# Designing a minibinder against DsbG

The binder covered a surface of Pseudomonas aeruginosa DsbG, a thiol:disulfide interchange protein, made largely of loops. It included an alanine-rich loop, a glutamine-rich strand, and a patch of proline, tyrosine and isoleucine bordered by charged residues. All structures and binding effects here came from computation rather than experiment.

Target sequence: AEELPAPIRMVQEKGARILGSFDAPDGLRGYAAEYQNQGMALYLTPDGKHVLTGHLFDAQGKDLSREPLERLVYAPLAKEMWQKMEQSAWIADGRADAPRVVYLFSDPNCPYCTMFWEQARPWVDAGKVQLRHIMVGIIREDSEAKSAALLASKDPQKALHDHEQAGKASTLKPLAKIPAAVRKQLAGNMELMESMGAAATPAIFYLNAEGRMQQQQGAPQPDQLAEILGPR

Starting binder: MDKNYTYIALAVKAEYEGKEVKVYFFLRLNRNTGEVEELKMFYELKNGKLSEEDLEKSLEKAKEYILSYYRR

Computed backbone of the complex, before any changes:
Amino acid sequence: AEELPAPIRMVQEKGARILGSFDAPDGLRGYAAEYQNQGMALYLTPDGKHVLTGHLFDAQGKDLSREPLERLVYAPLAKEMWQKMEQSAWIADGRADAPRVVYLFSDPNCPYCTMFWEQARPWVDAGKVQLRHIMVGIIREDSEAKSAALLASKDPQKALHDHEQAGKASTLKPLAKIPAAVRKQLAGNMELMESMGAAATPAIFYLNAEGRMQQQQGAPQPDQLAEILGPR
Amino acid sequence: MDKNYTYIALAVKAEYEGKEVKVYFFLRLNRNTGEVEELKMFYELKNGKLSEEDLEKSLEKAKEYILSYYRR
Repeated sequence: AEELPAPIRMVQEKGARILGSFDAPDGLRGYAAEYQNQGMALYLTPDGKHVLTGHLFDAQGKDLSREPLERLVYAPLAKEMWQKMEQSAWIADGRADAPRVVYLFSDPNCPYCTMFWEQARPWVDAGKVQLRHIMVGIIREDSEAKSAALLASKDPQKALHDHEQAGKASTLKPLAKIPAAVRKQLAGNMELMESMGAAATPAIFYLNAEGRMQQQQGAPQPDQLAEILGPR
Repeated sequence: MDKNYTYIALAVKAEYEGKEVKVYFFLRLNRNTGEVEELKMFYELKNGKLSEEDLEKSLEKAKEYILSYYRR
């Protein structure tokens, strides 16, 4: 790999990931970077000694930075994030052969996670979507231990279903002693949630009609359900 | 649930006499106005109470989080 120019290395040392380069007009050289899940276009001046950041527009108002950022930053990041969620310790809710998958970070004490679970039943029961619940513990002191109880259950899918179906009447008990393997799963889920920029539940991730990963923060409104869960 | 609102739950960190205390919020965001309403707040301390100032700071942290997504 070629060494990065000094101005680009300076941006990298400040915490950005440099994800690729691209052609730019007028002797500029473009670099696509990511910082805190945000894409940045960087433009190296022709002398190689200075860097500009921002979007470059042509005379007709076309954003020349948009396509390189999508191609070099956002699409690969989304693919990486989706793969990490697939590899996480999630609990299935729905058929494995459903045509659509939706991931969510969920806390067993969160009433809005239960609300989304209830909203999704027509799709899940019809085999249209599989929800993949990435269990976390953030909104009460015993949330982690309750998530551990679900993950450690002999039948996590049934345990989660019973918990969500019961709502306020749920008898889910926090696990008194969390096995090391389950603690590692929960720690990984919490780290993944943070790395994806989510700190509140539910945090819902899905692919839109163009196949692009989208995030819905919080329980969705009824008019958002078809985009998230697909046709009913 | 009102079709113009988004509902979330989160925790923020506060401190009482050198000890970490989590403050839990149930919030709703009006998608049309950007206003955030506290629906519920709670925390547990064996002895004592967080000050009104600490609770307001905690709420502001929670609001800042949600507003970062609204404005994107």

The binder's first strand made backbone hydrogen bonds from Y7 and A9 to target A219 and T201, while its helix lay against target G197 to A200. Each mutant was compared with the template, the best design up to that point.

## The N-terminus and the alanine-rich loop

The first change, K3E, reversed the charge of a binder loop residue that only grazed target Q221. The mutant ranked higher and became the template. E3 made a backbone hydrogen bond to Q221, while binder Y5 lost its own and binder R31 lost its salt bridge to target D223. This exchange did not clearly explain the gain.

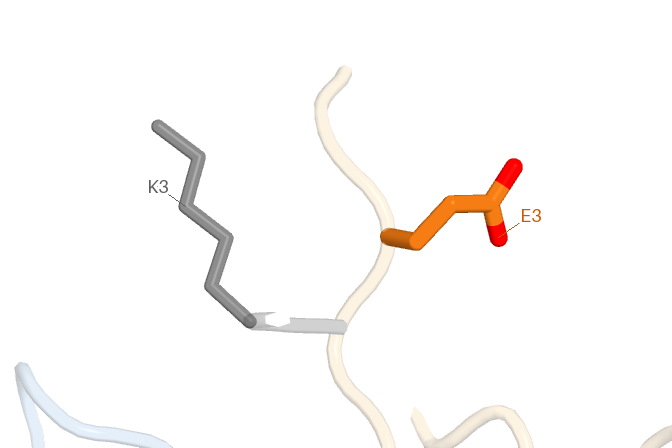
K3E, with the old side chain gray and the new one orange; target residues, blue in close-ups, are too distant to appear here. Each close-up shows one of several predicted models, with close polar atoms joined by dashes; the description keeps to bonds found in a majority of the models.

Y65W replaced a helix tyrosine that packed against target A199, A200 and Q217, hydrogen-bonding to Q217 and the A199 backbone. The predicted effect was negative. W65 touched only A198 and A199, so in this setting the larger ring probably failed to repay the lost bonds.

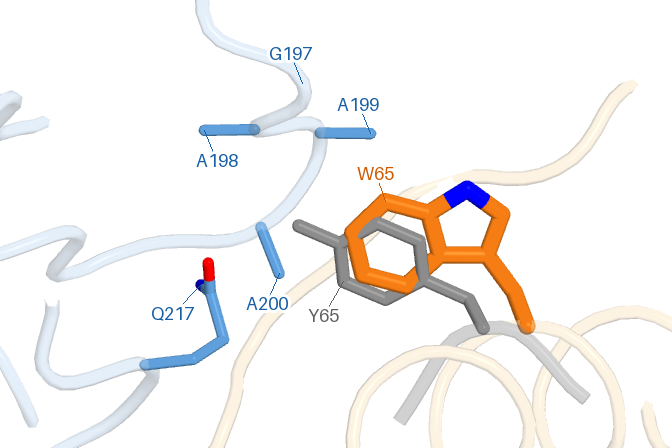
Y65W beside target G197 to A200 and Q217.

T6I and I8F altered the first strand, where T6 hydrogen-bonded to target Q216, Q217 and A219, and I8 touched A200 and Q217. The pair was predicted to be beneficial and was kept. Both new side chains rested on target G218, and F8 retained the contacts of I8. Covering the backbone that glycine leaves exposed may have helped, as may the restored Y5 and R31 bonds.

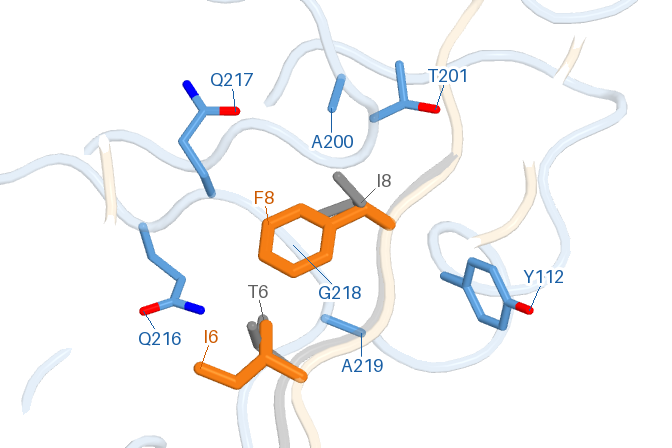
T6I and I8F near target A200 and Q216 to A219.

## The helix and the glutamine-rich strand

F42P, Y65W and Y69H came together. Binder F42 had touched target R140, Y65 the alanine-rich loop and Q217, and Y69 both Q215 and Q217. This mutant ranked far lower, and its placement on the target was uncertain. Proline lacks a backbone NH and may have disrupted the third strand, though its effect was not isolated.

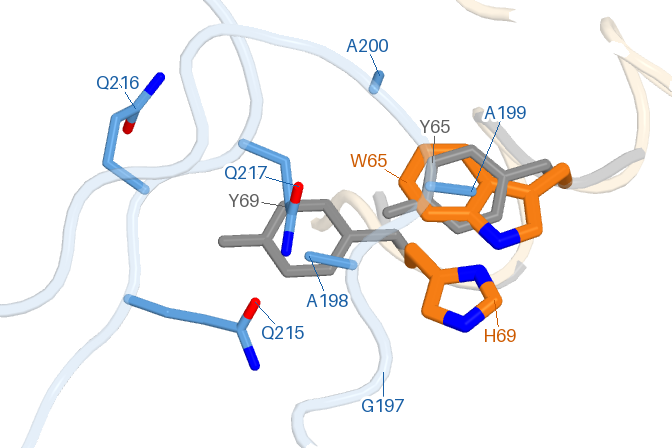
Y65W and Y69H with target G197 to A200 and Q215 to Q217.

The next mutant combined M1H, L10M and Y69Q. Binder M1 had no persistent contact, L10 touched target A200, and Y69 hydrogen-bonded to the target Q215 backbone. The combination was predicted to be deleterious. M10 additionally reached A199, but Q69 disengaged and binder F8 lost Q217 and G218, which probably outweighed that gain.

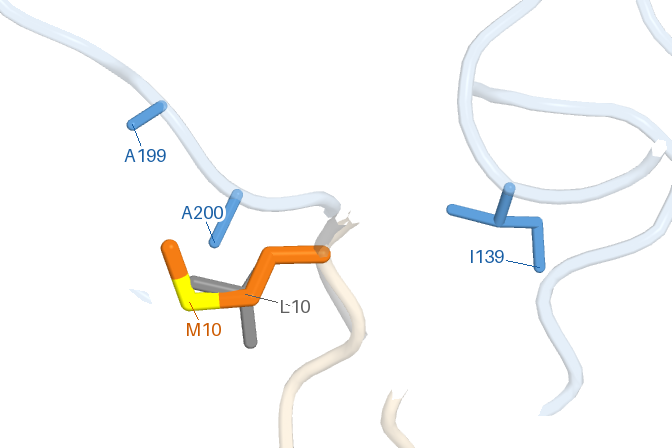
L10M near target I139, A199 and A200.

M1H and Y69Q were also tried without L10M, again replacing the free terminus and the tyrosine against target Q215. The predicted effect was slightly negative. H1 found no steady partner and Q69 merely brushed the target, suggesting a modest cost for losing the ring. L10M had apparently added to the previous penalty.

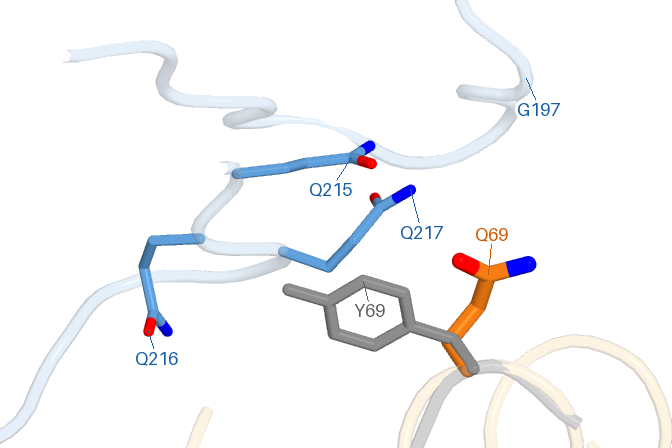
Y69Q beside target G197 and Q215 to Q217.

## The hydrophobic patch and the helix

A9S and F26D put polar groups on the patch around target Y112 and I139, which both old residues touched. The pair was predicted to be tolerated, and the template stayed. S9 kept the backbone bond to T201, and D26 touched only Y112. Preserved backbone pairing may have cushioned the reduced packing.

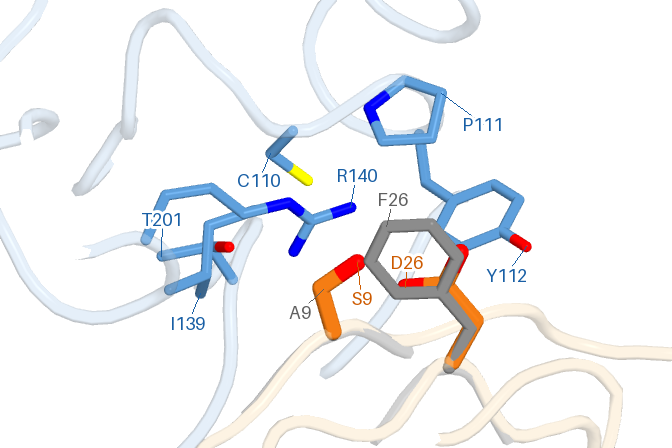
A9S and F26D near target P111, Y112, I139 and T201.

E44H removed a binder loop charge near the like-charged target E141, while Y65L removed the tyrosine bonded to target G197, A199 and Q217. The ranking hardly moved, and neither was kept. H44 lay against E141 and L65 against A199, so relief of repulsion may have offset the lost hydrogen bonds.

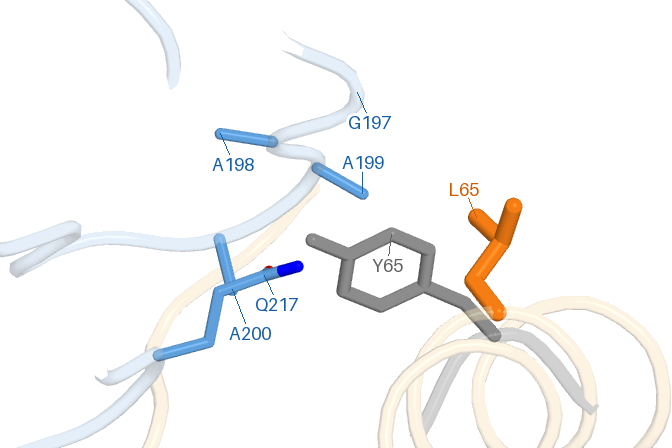
Y65L with target G197 to A200 and Q217.

Y65L was next joined by E3S and A9Y. Binder E3 by then had no regular partner, whereas A9 nestled among target C110, Y112 and I139. The set was predicted to be severely damaging, and no reliable arrangement emerged. Since serine at 9 and leucine at 65 had been tolerated in other combinations, the likeliest cause was a tyrosine too large for its space.

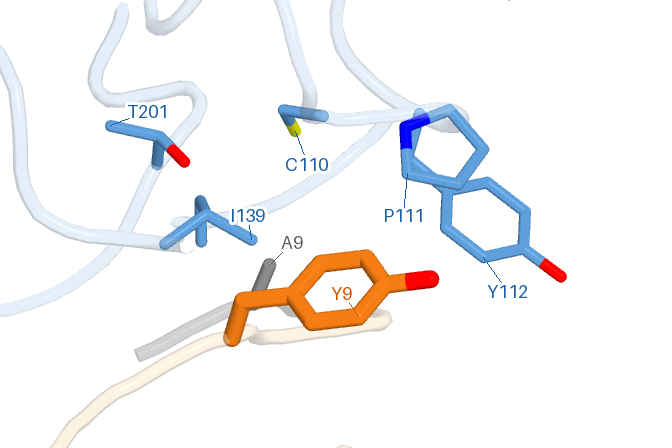
A9Y among target C110, P111, Y112, I139 and T201.

L10M, Y65W and Y69Q together replaced the leucine on target A200 and the tyrosines bonded to the alanine-rich loop and glutamine-rich strand. The predicted effect was positive, and all three entered the template. W65 covered target A198 to A200 and Q217, M10 touched A199 and A200, and Q69 met Q217. Each change had appeared in lower-ranking mutants, so their value probably depended on their neighbours, with flexible side chains perhaps accommodating the tryptophan.

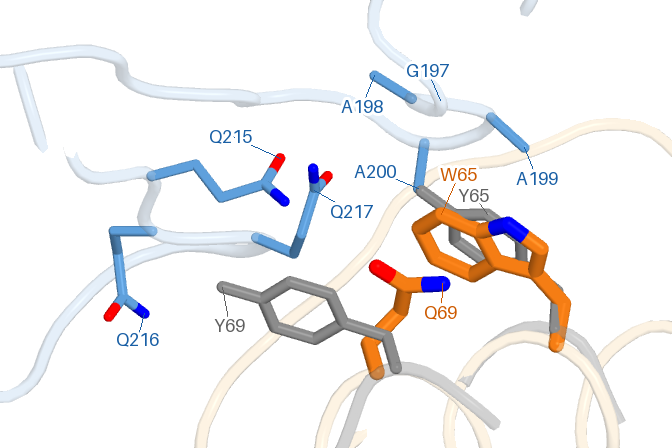
Y65W and Y69Q against target G197 to A200 and Q215 to Q217.

## The sheet facing target Y112 and R140

F26H and F42W exchanged two binder rings, the first on target P111, Y112 and I139, the second on R140. This mutant ranked higher and was carried forward. H26 kept P111 and Y112, and W42 stayed on R140. Aromatic faces suit arginine, but no new contact accounted for the improvement.

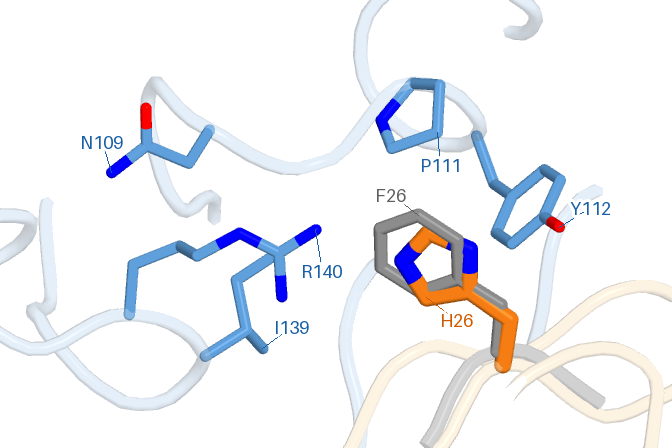
F26H near target P111, Y112, I139 and R140.

Y7H and W65I shrank the binder residues lying on target Y112 and the alanine-rich loop, respectively. Together they were predicted to be deleterious. H7 preserved the tyrosine's contacts, but I65 scarcely reached A199, and binder F8 and A9 lost some packing. Reduced coverage of the loop was a plausible cause.

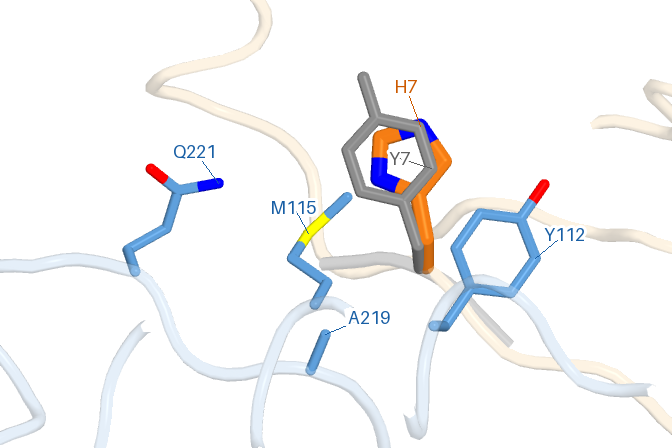
Y7H with target Y112, M115, A219 and Q221.

W42L alone removed the ring resting on target R140. It was predicted to be neutral, and W42 remained. Leucine also packed against R140, suggesting that aromaticity was unnecessary here.

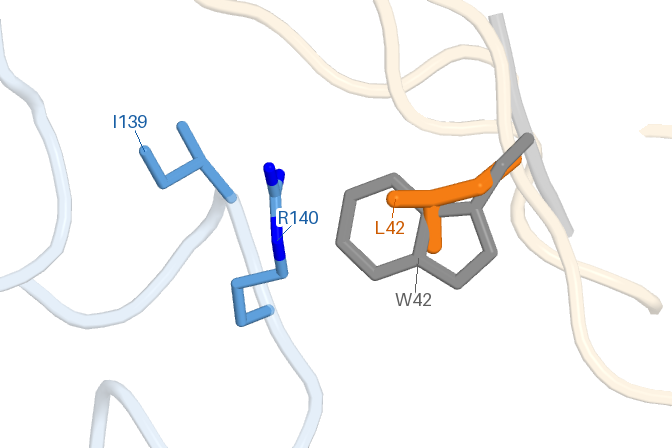
W42L beside target I139 and R140.

## The periphery and the first strand

N47D and E56Q changed binder loop and helix residues with no lasting target contact. The mutant ranked about level with the template and was not adopted. Neither new residue engaged the target, which probably explained the indifference.

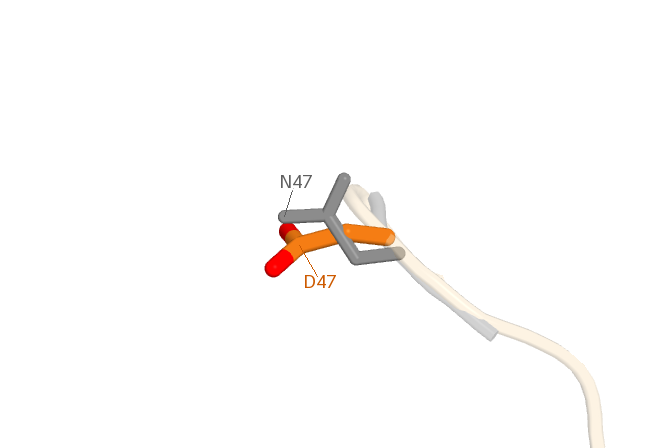
N47D, with no target residue near enough to draw.

M10G removed the side chain on target A199 and A200, and R72T altered the binder's unengaged C-terminus. The predicted effect was strongly negative, and the binder could not be placed reliably. Glycine was the likelier cause, because it both removes packing and tends to destabilize strands.

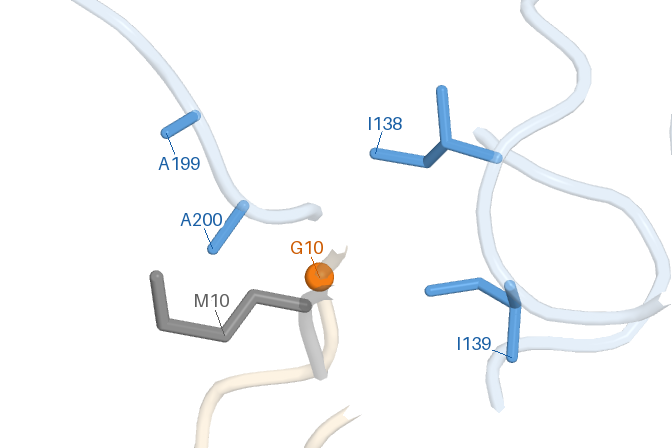
M10G near target I138, I139, A199 and A200.

Y5H, Y7M and R31T replaced binder residues that respectively made a backbone bond to target Q221, lay on Y112 and formed a salt bridge with D223. The mutant ranked lower. M7 kept its contacts and added M115, and T31 bonded to Q221, but H5 only skimmed the surface. Losing the Y5 bond and the salt bridge may have been responsible.

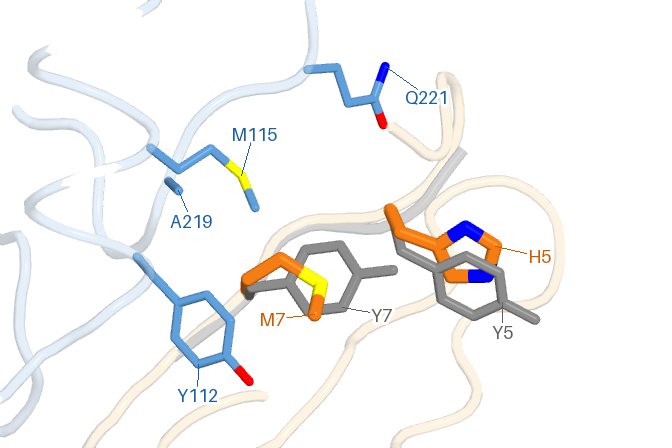
Y5H and Y7M with target Y112, M115, A219 and Q221.

## Around target I139

F25I changed a second-strand residue without steady target contact, while H26F restored phenylalanine where histidine touched target P111 and Y112. The pair was predicted to be damaging. F26 regained I139, but binder W42 lost R140. Either a preference for histidine or disturbed packing within the binder could have explained this.

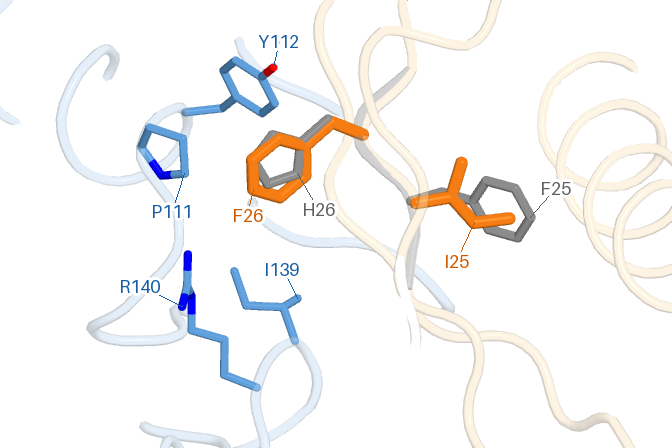
F25I and H26F with target P111, Y112, I139 and R140.

E3D, A9S and E44Y altered binder residues that grazed target Q221, sat in the hydrophobic patch and lay near E141, respectively. The predicted effect was neutral, leaving the template unchanged. D3 had no stable contact, S9 kept its T201 bond but lost Y112, and Y44 packed against E141. Small gains and losses may have cancelled.

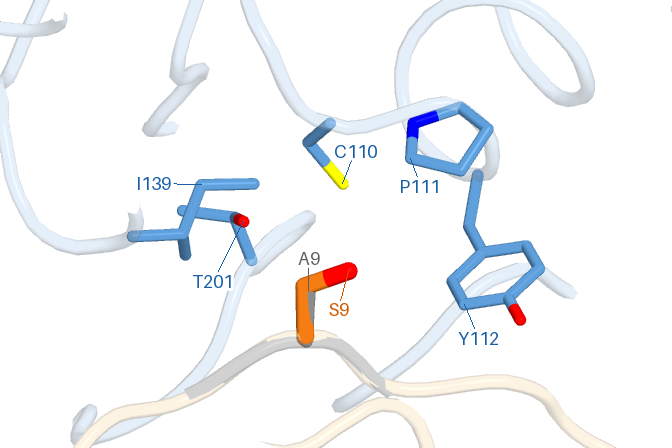
A9S among target C110, Y112, I139 and T201.

## The whole interface

The best design carried K3E, T6I, I8F, L10M, F26H, F42W, Y65W and Y69Q. It ranked far higher than the start, with a confidently predicted interface.

Final binder: MDENYIYFAMAVKAEYEGKEVKVYFHLRLNRNTGEVEELKMWYELKNGKLSEEDLEKSLEKAKEWILSQYRR

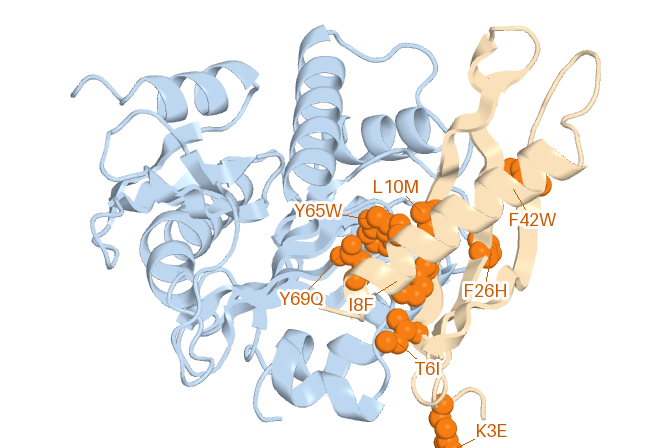
The final complex, with the target pale blue, the binder pale orange and changed side chains as orange spheres.

The predictions favored a binder strand paired through positions 7 and 9 with target A219 and T201. Along it, they preferred hydrophobic residues at 6 and 8 over target G218, a small residue at 9, and a nonpolar side chain at 10 on target A200. Tryptophan at 65 suited the alanine-rich loop when accompanied by binder M10 and Q69.

At the edges, the favored design held H26 against target P111 and Y112, and R31 beside target D223, while either tryptophan or leucine served at 42 against target R140. The changes to avoid, all inferred from combined mutants, were a bulky residue at 9, glycine at 10 and proline at 42.